# Side-chain swaps in a minibinder against a Campylobacter beta-lactamase

The target is a Campylobacter beta-lactamase, or possibly one domain of it. The binding site spans several helices and their connecting loops, where nonpolar patches lie among charged side chains.

Target sequence: MRKILLCLIVAASALLAAQTRSSNEMATAPASTPTNLTNKQFEDALAMYRVSDFSEAARLFNLACEGGHARACYDLGAMIASGKVAAKQPGTAAKFYERACKMGDKLGCYALAYACQTGAGIAKDEARAYELYKNSCELGLAKGCNEAGFMSERGMGVNADVKAAVKFYEKACKMVLEVGCENAKILKR

Starting binder, 66 residues: MSRLARELAKPAEQRGYRIEPDKTAEEIVEELRKFVKFDEDASSVSAEIAMEYLESEIEEIYEAAA

Co-folded model of the target and the binder:
Amino acid sequence: MRKILLCLIVAASALLAAQTRSSNEMATAPASTPTNLTNKQFEDALAMYRVSDFSEAARLFNLACEGGHARACYDLGAMIASGKVAAKQPGTAAKFYERACKMGDKLGCYALAYACQTGAGIAKDEARAYELYKNSCELGLAKGCNEAGFMSERGMGVNADVKAAVKFYEKACKMVLEVGCENAKILKR
Amino acid sequence: MSRLARELAKPAEQRGYRIEPDKTAEEIVEELRKFVKFDEDASSVSAEIAMEYLESEIEEIYEAAA
């Protein structure tokens, strides 16, 4: 049976179609700023997701992602990682997370960091994971600050540094992430 | 701590959540859900996608423990 081939064709077709349309339609437009069409594609993808049309949602997220919508890249990556479109493809998901992160999406940076930390679909690299968690923290993700603190505390991908860990946890705490407050309190003694 | 709680503690600790020894599996799952939902717009499909990813991981752990 060709179900595995059909799943691969669907994922590849979504990626290929987005590249083809983006290239053909945006000869000189900057790719870093979403257009009105791109924002509508993102909103339509959300609508398709809510009615469980995951194939169409993924197609529309992919179009929006190719058009410069950073969150659409992250959402597509998450769908691929969780098996919503086809069998789980963590390597493909990591590529979309990286694209989202390069476009400034804090959740994209966070998801790529987790993939690097665990080796899910990408080579395990704790030093890269630490830098990506710091990037997500700088982009305003409290969870990213907490993870950078955790890695600093435990010496994962960076030399252990309790003072740096406290600073990261306090930043997460200022963003009202309760676990960040608890972690900072524990380390301050 | 039950075997199930210990397996659920692993993804929690990877996210920097400290698991006290008296936590039940249900308590750990509740804290994971709160953590994943943080910084998410409650009306956002991005939040739904992130939560469904977590629920898939939880289901795999429960199934492996059964």

All structures and effects on binding described here are computed estimates, not measurements. Each round alters the binder and is compared with the reference, the best design up to that point. Target residues are identified as such, and all others belong to the binder.

1. Swapping tyrosine 53 to methionine is a probable improvement in predicted binding. In the third helix, Tyr53 rests against target Ala81 and Ser82, whereas Met53 reaches target Ala78. Val45 also loses contact with target Arg50. A flexible chain may suit this patch of small residues better than a rigid ring. The variant becomes the reference.

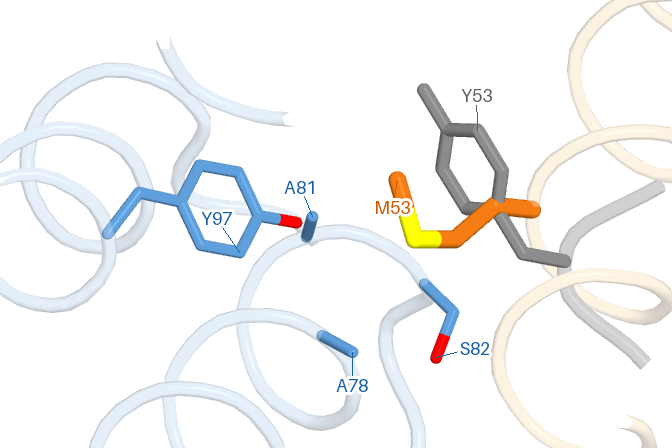
Tyrosine 53 to methionine, with the old side chain in gray, the new one in orange, and target Ala78, Ala81, Ser82 and Tyr97 in blue. Dashes in these pictures mark polar contacts in a single prediction; the text goes by what most predictions agree on, which may be fewer bonds.

2. Changing valine 45 to phenylalanine yields a binder predicted to grip less firmly than the reference. Val45, in the third helix, lies against target Leu46 and Tyr49. The ring keeps these partners and adds target Phe61, Asp75 and Met79, but its bulk may crowd the site or shield the aspartate from water. Val45 stays.

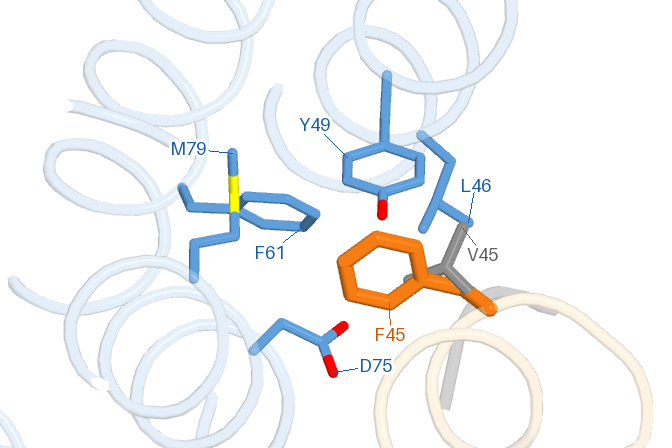
Valine 45 to phenylalanine, with target Leu46, Tyr49, Phe61, Asp75 and Met79.

3. With glutamine 14 to glutamate, modelled engagement likely remains steady. Gln14, in the first helix, only grazes target Tyr114, Gln117, Thr118, Glu147 and Phe150, and glutamate brushes a subset of them. Elsewhere, Glu40 gains contact with target Leu141 and Ala142. Position 14 seems too loosely engaged for the charge to matter, and the swap is not kept.

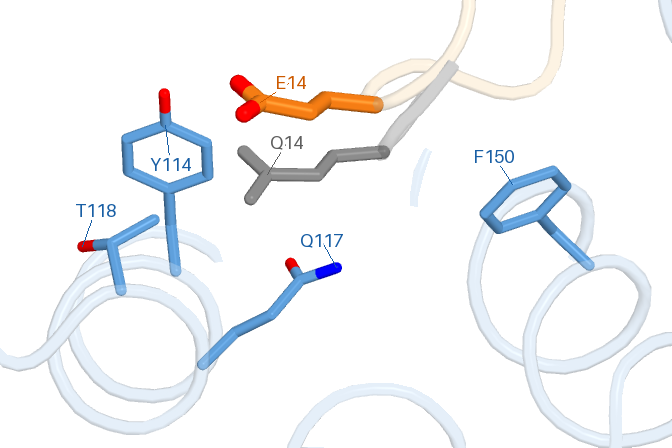
Glutamine 14 to glutamate, with target Tyr114, Gln117, Thr118 and Phe150.

4. Swapping glycine 16 to lysine is predicted to hurt binding severely. The backbone of this loop glycine hydrogen-bonds to target Asn183. The variant cannot be placed reliably on the target, so its contacts are unknown. The loop may lack room for a side chain, or need a backbone shape that favors glycine. Gly16 stays.

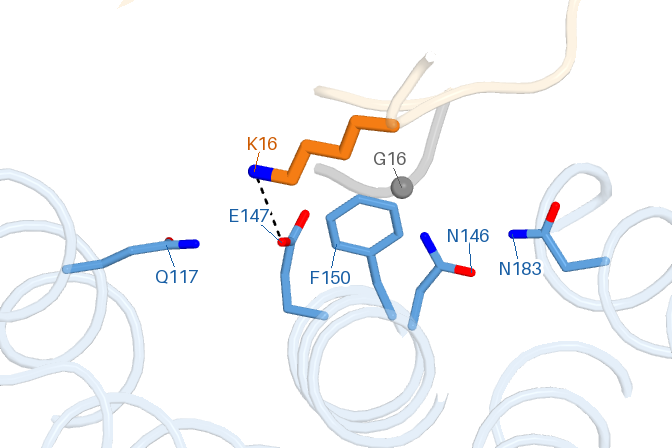
Glycine 16 to lysine, with target Gln117, Asn146, Glu147, Phe150 and Asn183.

5. Glutamine 14 to serine is a probable wash for predicted binding. Like glutamate, serine skims target Tyr114, Gln117 and Glu147 and gives up faint contact with target Thr118 and Phe150. Side-chain length appears to matter little here, and the reference is unchanged.

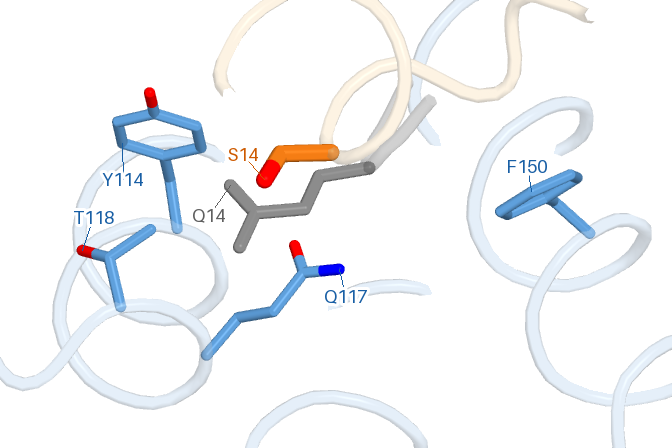
Glutamine 14 to serine, with target Tyr114, Gln117, Thr118 and Phe150.

6. Arginine 18 to valine, together with phenylalanine 38 to glutamate, yields a binder expected to grip far less firmly. Both positions are in loops. Arg18 forms a salt bridge with target Glu153, hydrogen-bonds to target Asn183 and leans on target Ile186. Phe38 covers target Ala142, Val176 and Leu177. The variant has no dependable bound structure. Losing the salt bridge and putting a charge on a nonpolar patch could each be costly, but their effects cannot be separated. Neither swap is kept.

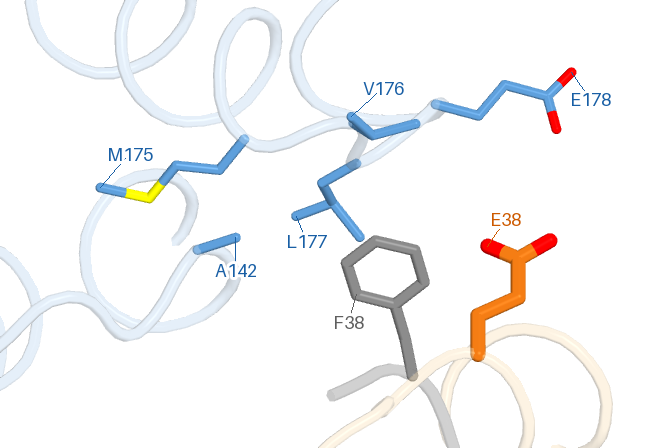
Phenylalanine 38 to glutamate, with target Ala142, Met175, Val176, Leu177 and Glu178.

7. With serine 43 to tryptophan, computed engagement likely fades. The loop serine sits at the edge of contact with target Arg71 and Asp75, while tryptophan lies against target Leu46 and Arg50. Val36 and Phe38 lose their backbone hydrogen bonds to target Lys143, suggesting that the large ring displaces the loop. Ser43 stays.

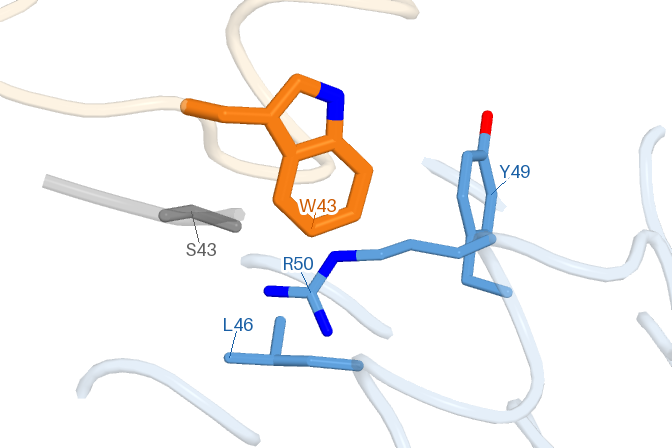
Serine 43 to tryptophan, with the old binder laid onto the new pose beside target Leu46, Tyr49 and Arg50.

8. Swapping arginine 15 to lysine hurts predicted binding. In the first helix, both residues make a backbone hydrogen bond to target Asn146, but only arginine lies against target Tyr114 and Glu147. Its longer reach and flat guanidinium group probably supply something that charge alone does not. Arg15 is retained.

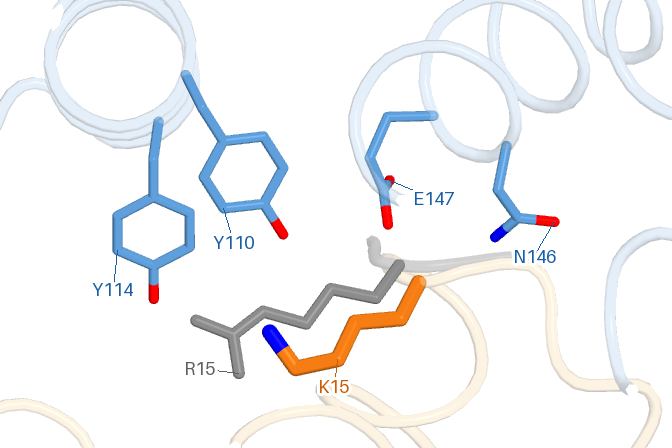
Arginine 15 to lysine, with target Tyr110, Tyr114, Asn146 and Glu147.

9. Isoleucine 49 to phenylalanine is a probable impairment of modelled binding. From the third helix, Ile49 meets target Tyr49 and Ala78, and the ring extends this to target Asp75 and Met79. As at position 45, an aromatic group may be too bulky for the space, despite touching more of the target. Ile49 stays.

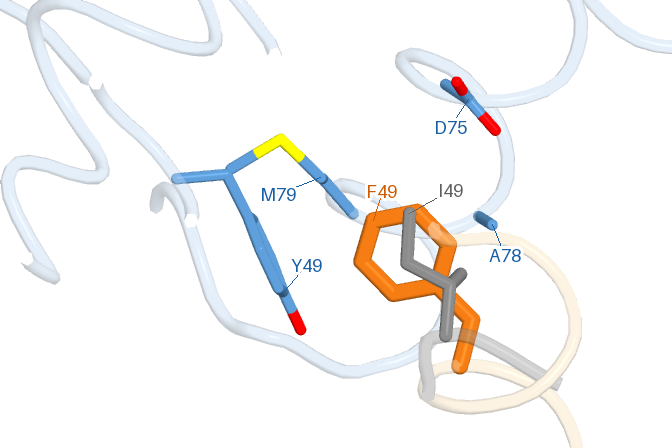
Isoleucine 49 to phenylalanine, with target Tyr49, Asp75, Ala78 and Met79.

10. Changing glycine 16 to valine yields a binder predicted to hold far less firmly. No trustworthy placement emerges, so the fate of the backbone hydrogen bond to target Asn183 is unknown. Since a branched nonpolar residue fares as poorly as lysine, the likely problem is space or backbone geometry rather than charge. Gly16 is retained.

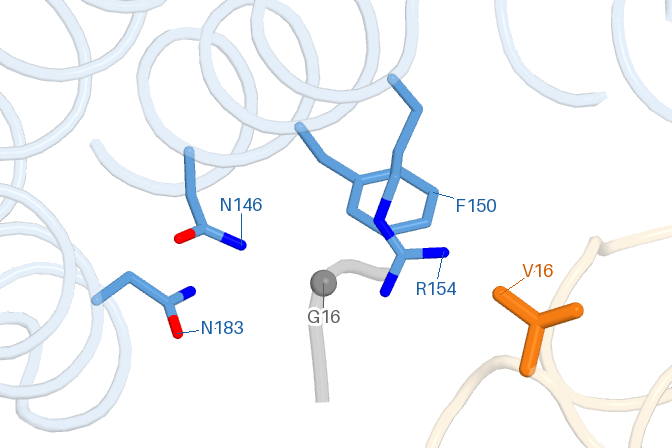
Glycine 16 to valine, with the variant laid onto the earlier design's pose beside target Asn146, Phe150, Arg154 and Asn183.

11. With arginine 18 to methionine, predicted engagement likely weakens. Methionine nestles against target Tyr169, Asn183, Ile186 and Leu187 and removes a positive charge near target Arg154, while Gly16 gains backbone hydrogen bonds to target Asn146 and Glu147. These gains apparently do not repay the loss of arginine's salt bridge to target Glu153 and hydrogen bond to target Asn183. Arg18 stays.

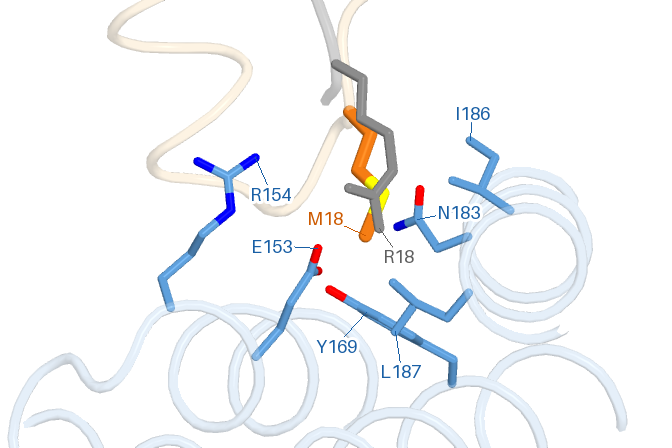
Arginine 18 to methionine, with target Glu153, Arg154, Tyr169, Asn183, Ile186 and Leu187.

12. Glutamate 40 to aspartate, combined with serine 56 to glutamate, greatly helps predicted binding. In the loop, Asp40 keeps the salt bridge to target Lys143 and also settles against target Leu107 and Leu141. In the third helix, Glu56 replaces a hydrogen bond to target Lys88 with a salt bridge. Ser43 gains a hydrogen bond to target Asp75, while Phe38 loses its backbone bond to target Lys143. A closer loop fit, the new charge pair or both may be responsible. Both swaps enter the reference.

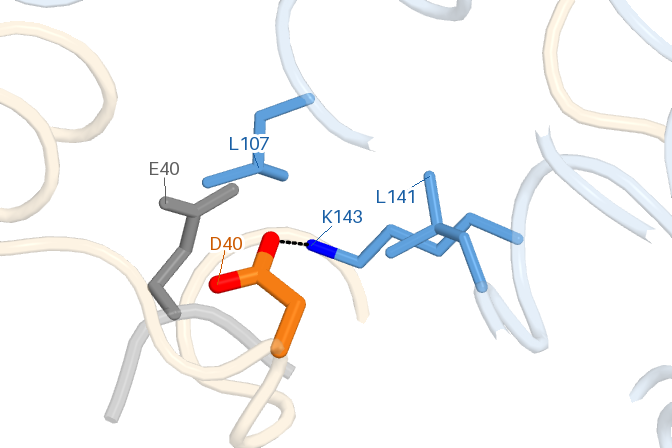
Glutamate 40 to aspartate, with target Leu107, Leu141 and Lys143.

13. Serine 43 to threonine is a probable impairment of computed binding. The hydrogen bond to target Asp75 gives way to contact with target Phe42. Phe38 regains its backbone bond to target Lys143, but Asp40 loses its salt bridge to that lysine and its contact with target Leu107, and Ser46 leaves target Tyr74. The added methyl group may shift the loop. Ser43 is retained.

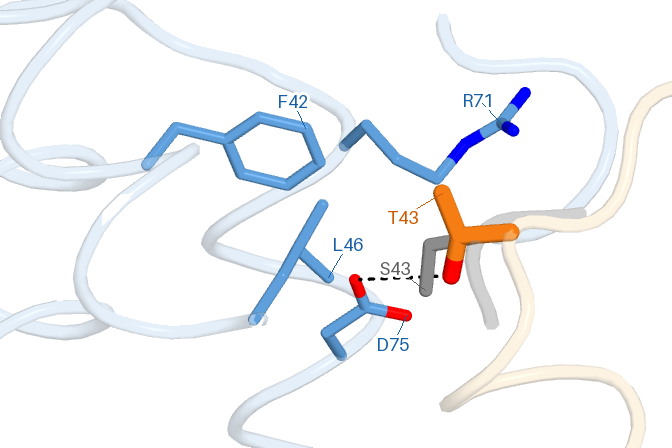
Serine 43 to threonine, with target Phe42, Leu46, Arg71 and Asp75.

14. Phenylalanine 35 to tyrosine, with glutamate 48 to aspartate, yields a binder expected to grip far less firmly. In the second helix, Tyr35 keeps phenylalanine's contacts with target Lys143 and Val179, adds target Leu177, and hydrogen-bonds to target Asn146 and Glu147. In the third, Asp48 presses on and hydrogen-bonds to target Tyr49, which Glu48 only grazes. Asp41 gains a salt bridge to target Arg71, while Asp40 again loses its hold on target Leu107 and Lys143. The contacts, mostly gains, do not explain so large a drop, though burying polar groups may contribute. Neither swap can be singled out, and neither is kept.

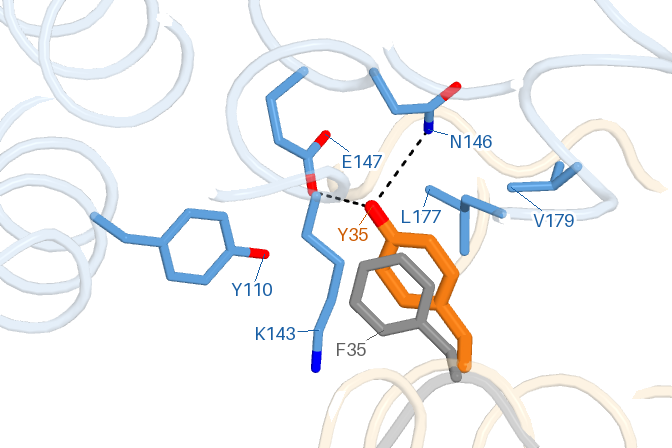
Phenylalanine 35 to tyrosine, with target Tyr110, Lys143, Asn146, Glu147, Leu177 and Val179.

15. With arginine 18 to leucine and glutamate 48 to leucine, modelled engagement likely fades sharply. The bound arrangement is too uncertain to read. Leucine cannot reproduce arginine's polar bonds to target Glu153 and Asn183, consistent with the other swaps at position 18. Glu48 merely brushes target Tyr49, but its replacement may also contribute. The reference is unchanged.

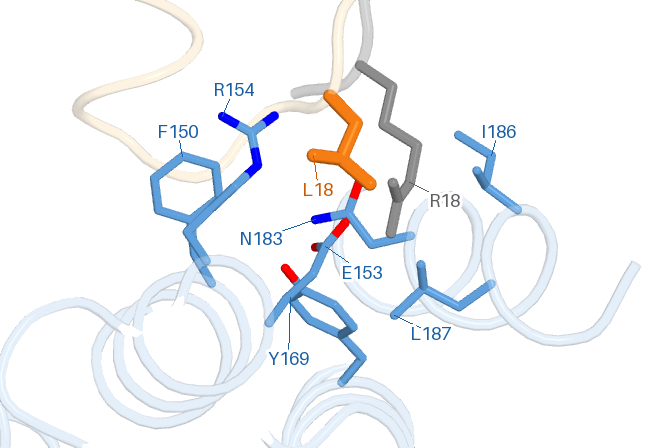
Arginine 18 to leucine, with target Glu153, Arg154, Tyr169, Asn183 and Ile186.

16. Swapping tyrosine 17 to isoleucine helps predicted binding. Either side chain rests on target Val179 from this loop position. Nearby, Gln14 closes onto target Tyr114 and Thr118, and the backbone hydrogen bond to target Asn146 passes from Arg15 to Gly16. The smaller residue may let this segment seat more closely. Ile17 joins the reference.

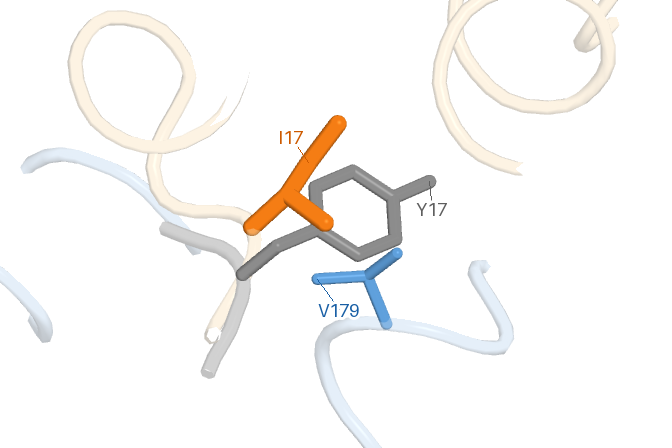
Tyrosine 17 to isoleucine, with target Val179.

17. Serine 43 to threonine, now on the Ile17 reference, is a probable impairment of predicted binding. Threonine loses the hydrogen bond to target Asp75 and only skims that residue and target Phe42, Leu46 and Arg71. Arg15, Val36 and Phe38 recover backbone hydrogen bonds, but Gln14 loosens from target Tyr114 and Thr118, and Asp40 from target Leu107. The repeated result suggests that this loop position accommodates branching poorly. Ser43 stays.

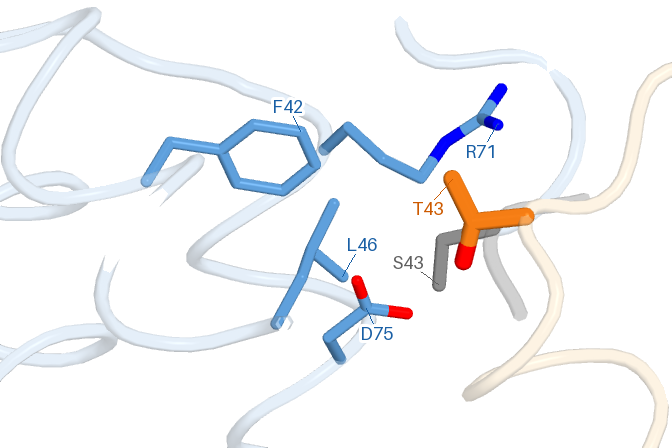
Serine 43 to threonine, shown beside target Phe42, Leu46, Arg71 and Asp75.

The best design overall comes from round 16. It carries Ile17, Asp40, Met53 and Glu56, and is predicted to bind far better than the starting binder, with a confidently modelled interface.

Final binder: MSRLARELAKPAEQRGIRIEPDKTAEEIVEELRKFVKFDDDASSVSAEIAMEMLEEEIEEIYEAAA

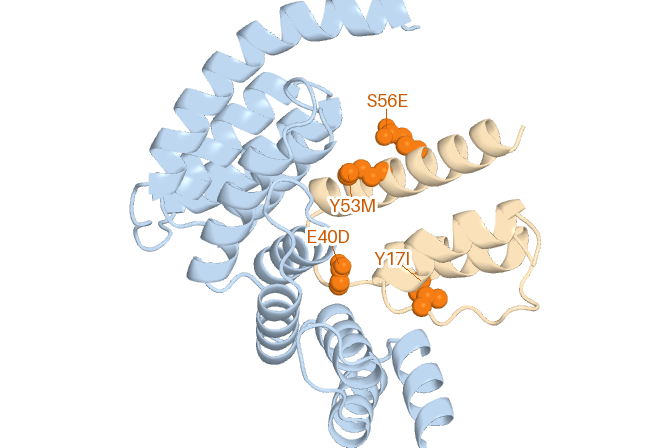
The whole final complex, with the target in pale blue, the binder in pale orange, and side chains that differ from the start as orange spheres.

Around the binder's first loop, the predictions favor arginine at 15, glycine at 16, isoleucine over tyrosine at 17, and arginine at 18 to pair with target Glu153. Position 14 tolerates the polar alternatives tried. Phe35 and Phe38 cover the patch around target Leu177, although each is varied only alongside another swap. In the following stretch, serine is preferred at 43, where it bonds to target Asp75, and medium-sized nonpolar side chains at 45, 49 and 53. Asp40 and Glu56, favored as a pair, meet target Lys143 and Lys88.

The predictions disfavor a side chain at 16, nonpolar replacements for Arg18, larger residues at 43, and aromatic rings at 45, 49 and 53. On this target, they reward close fit and matched charges more consistently than added contact.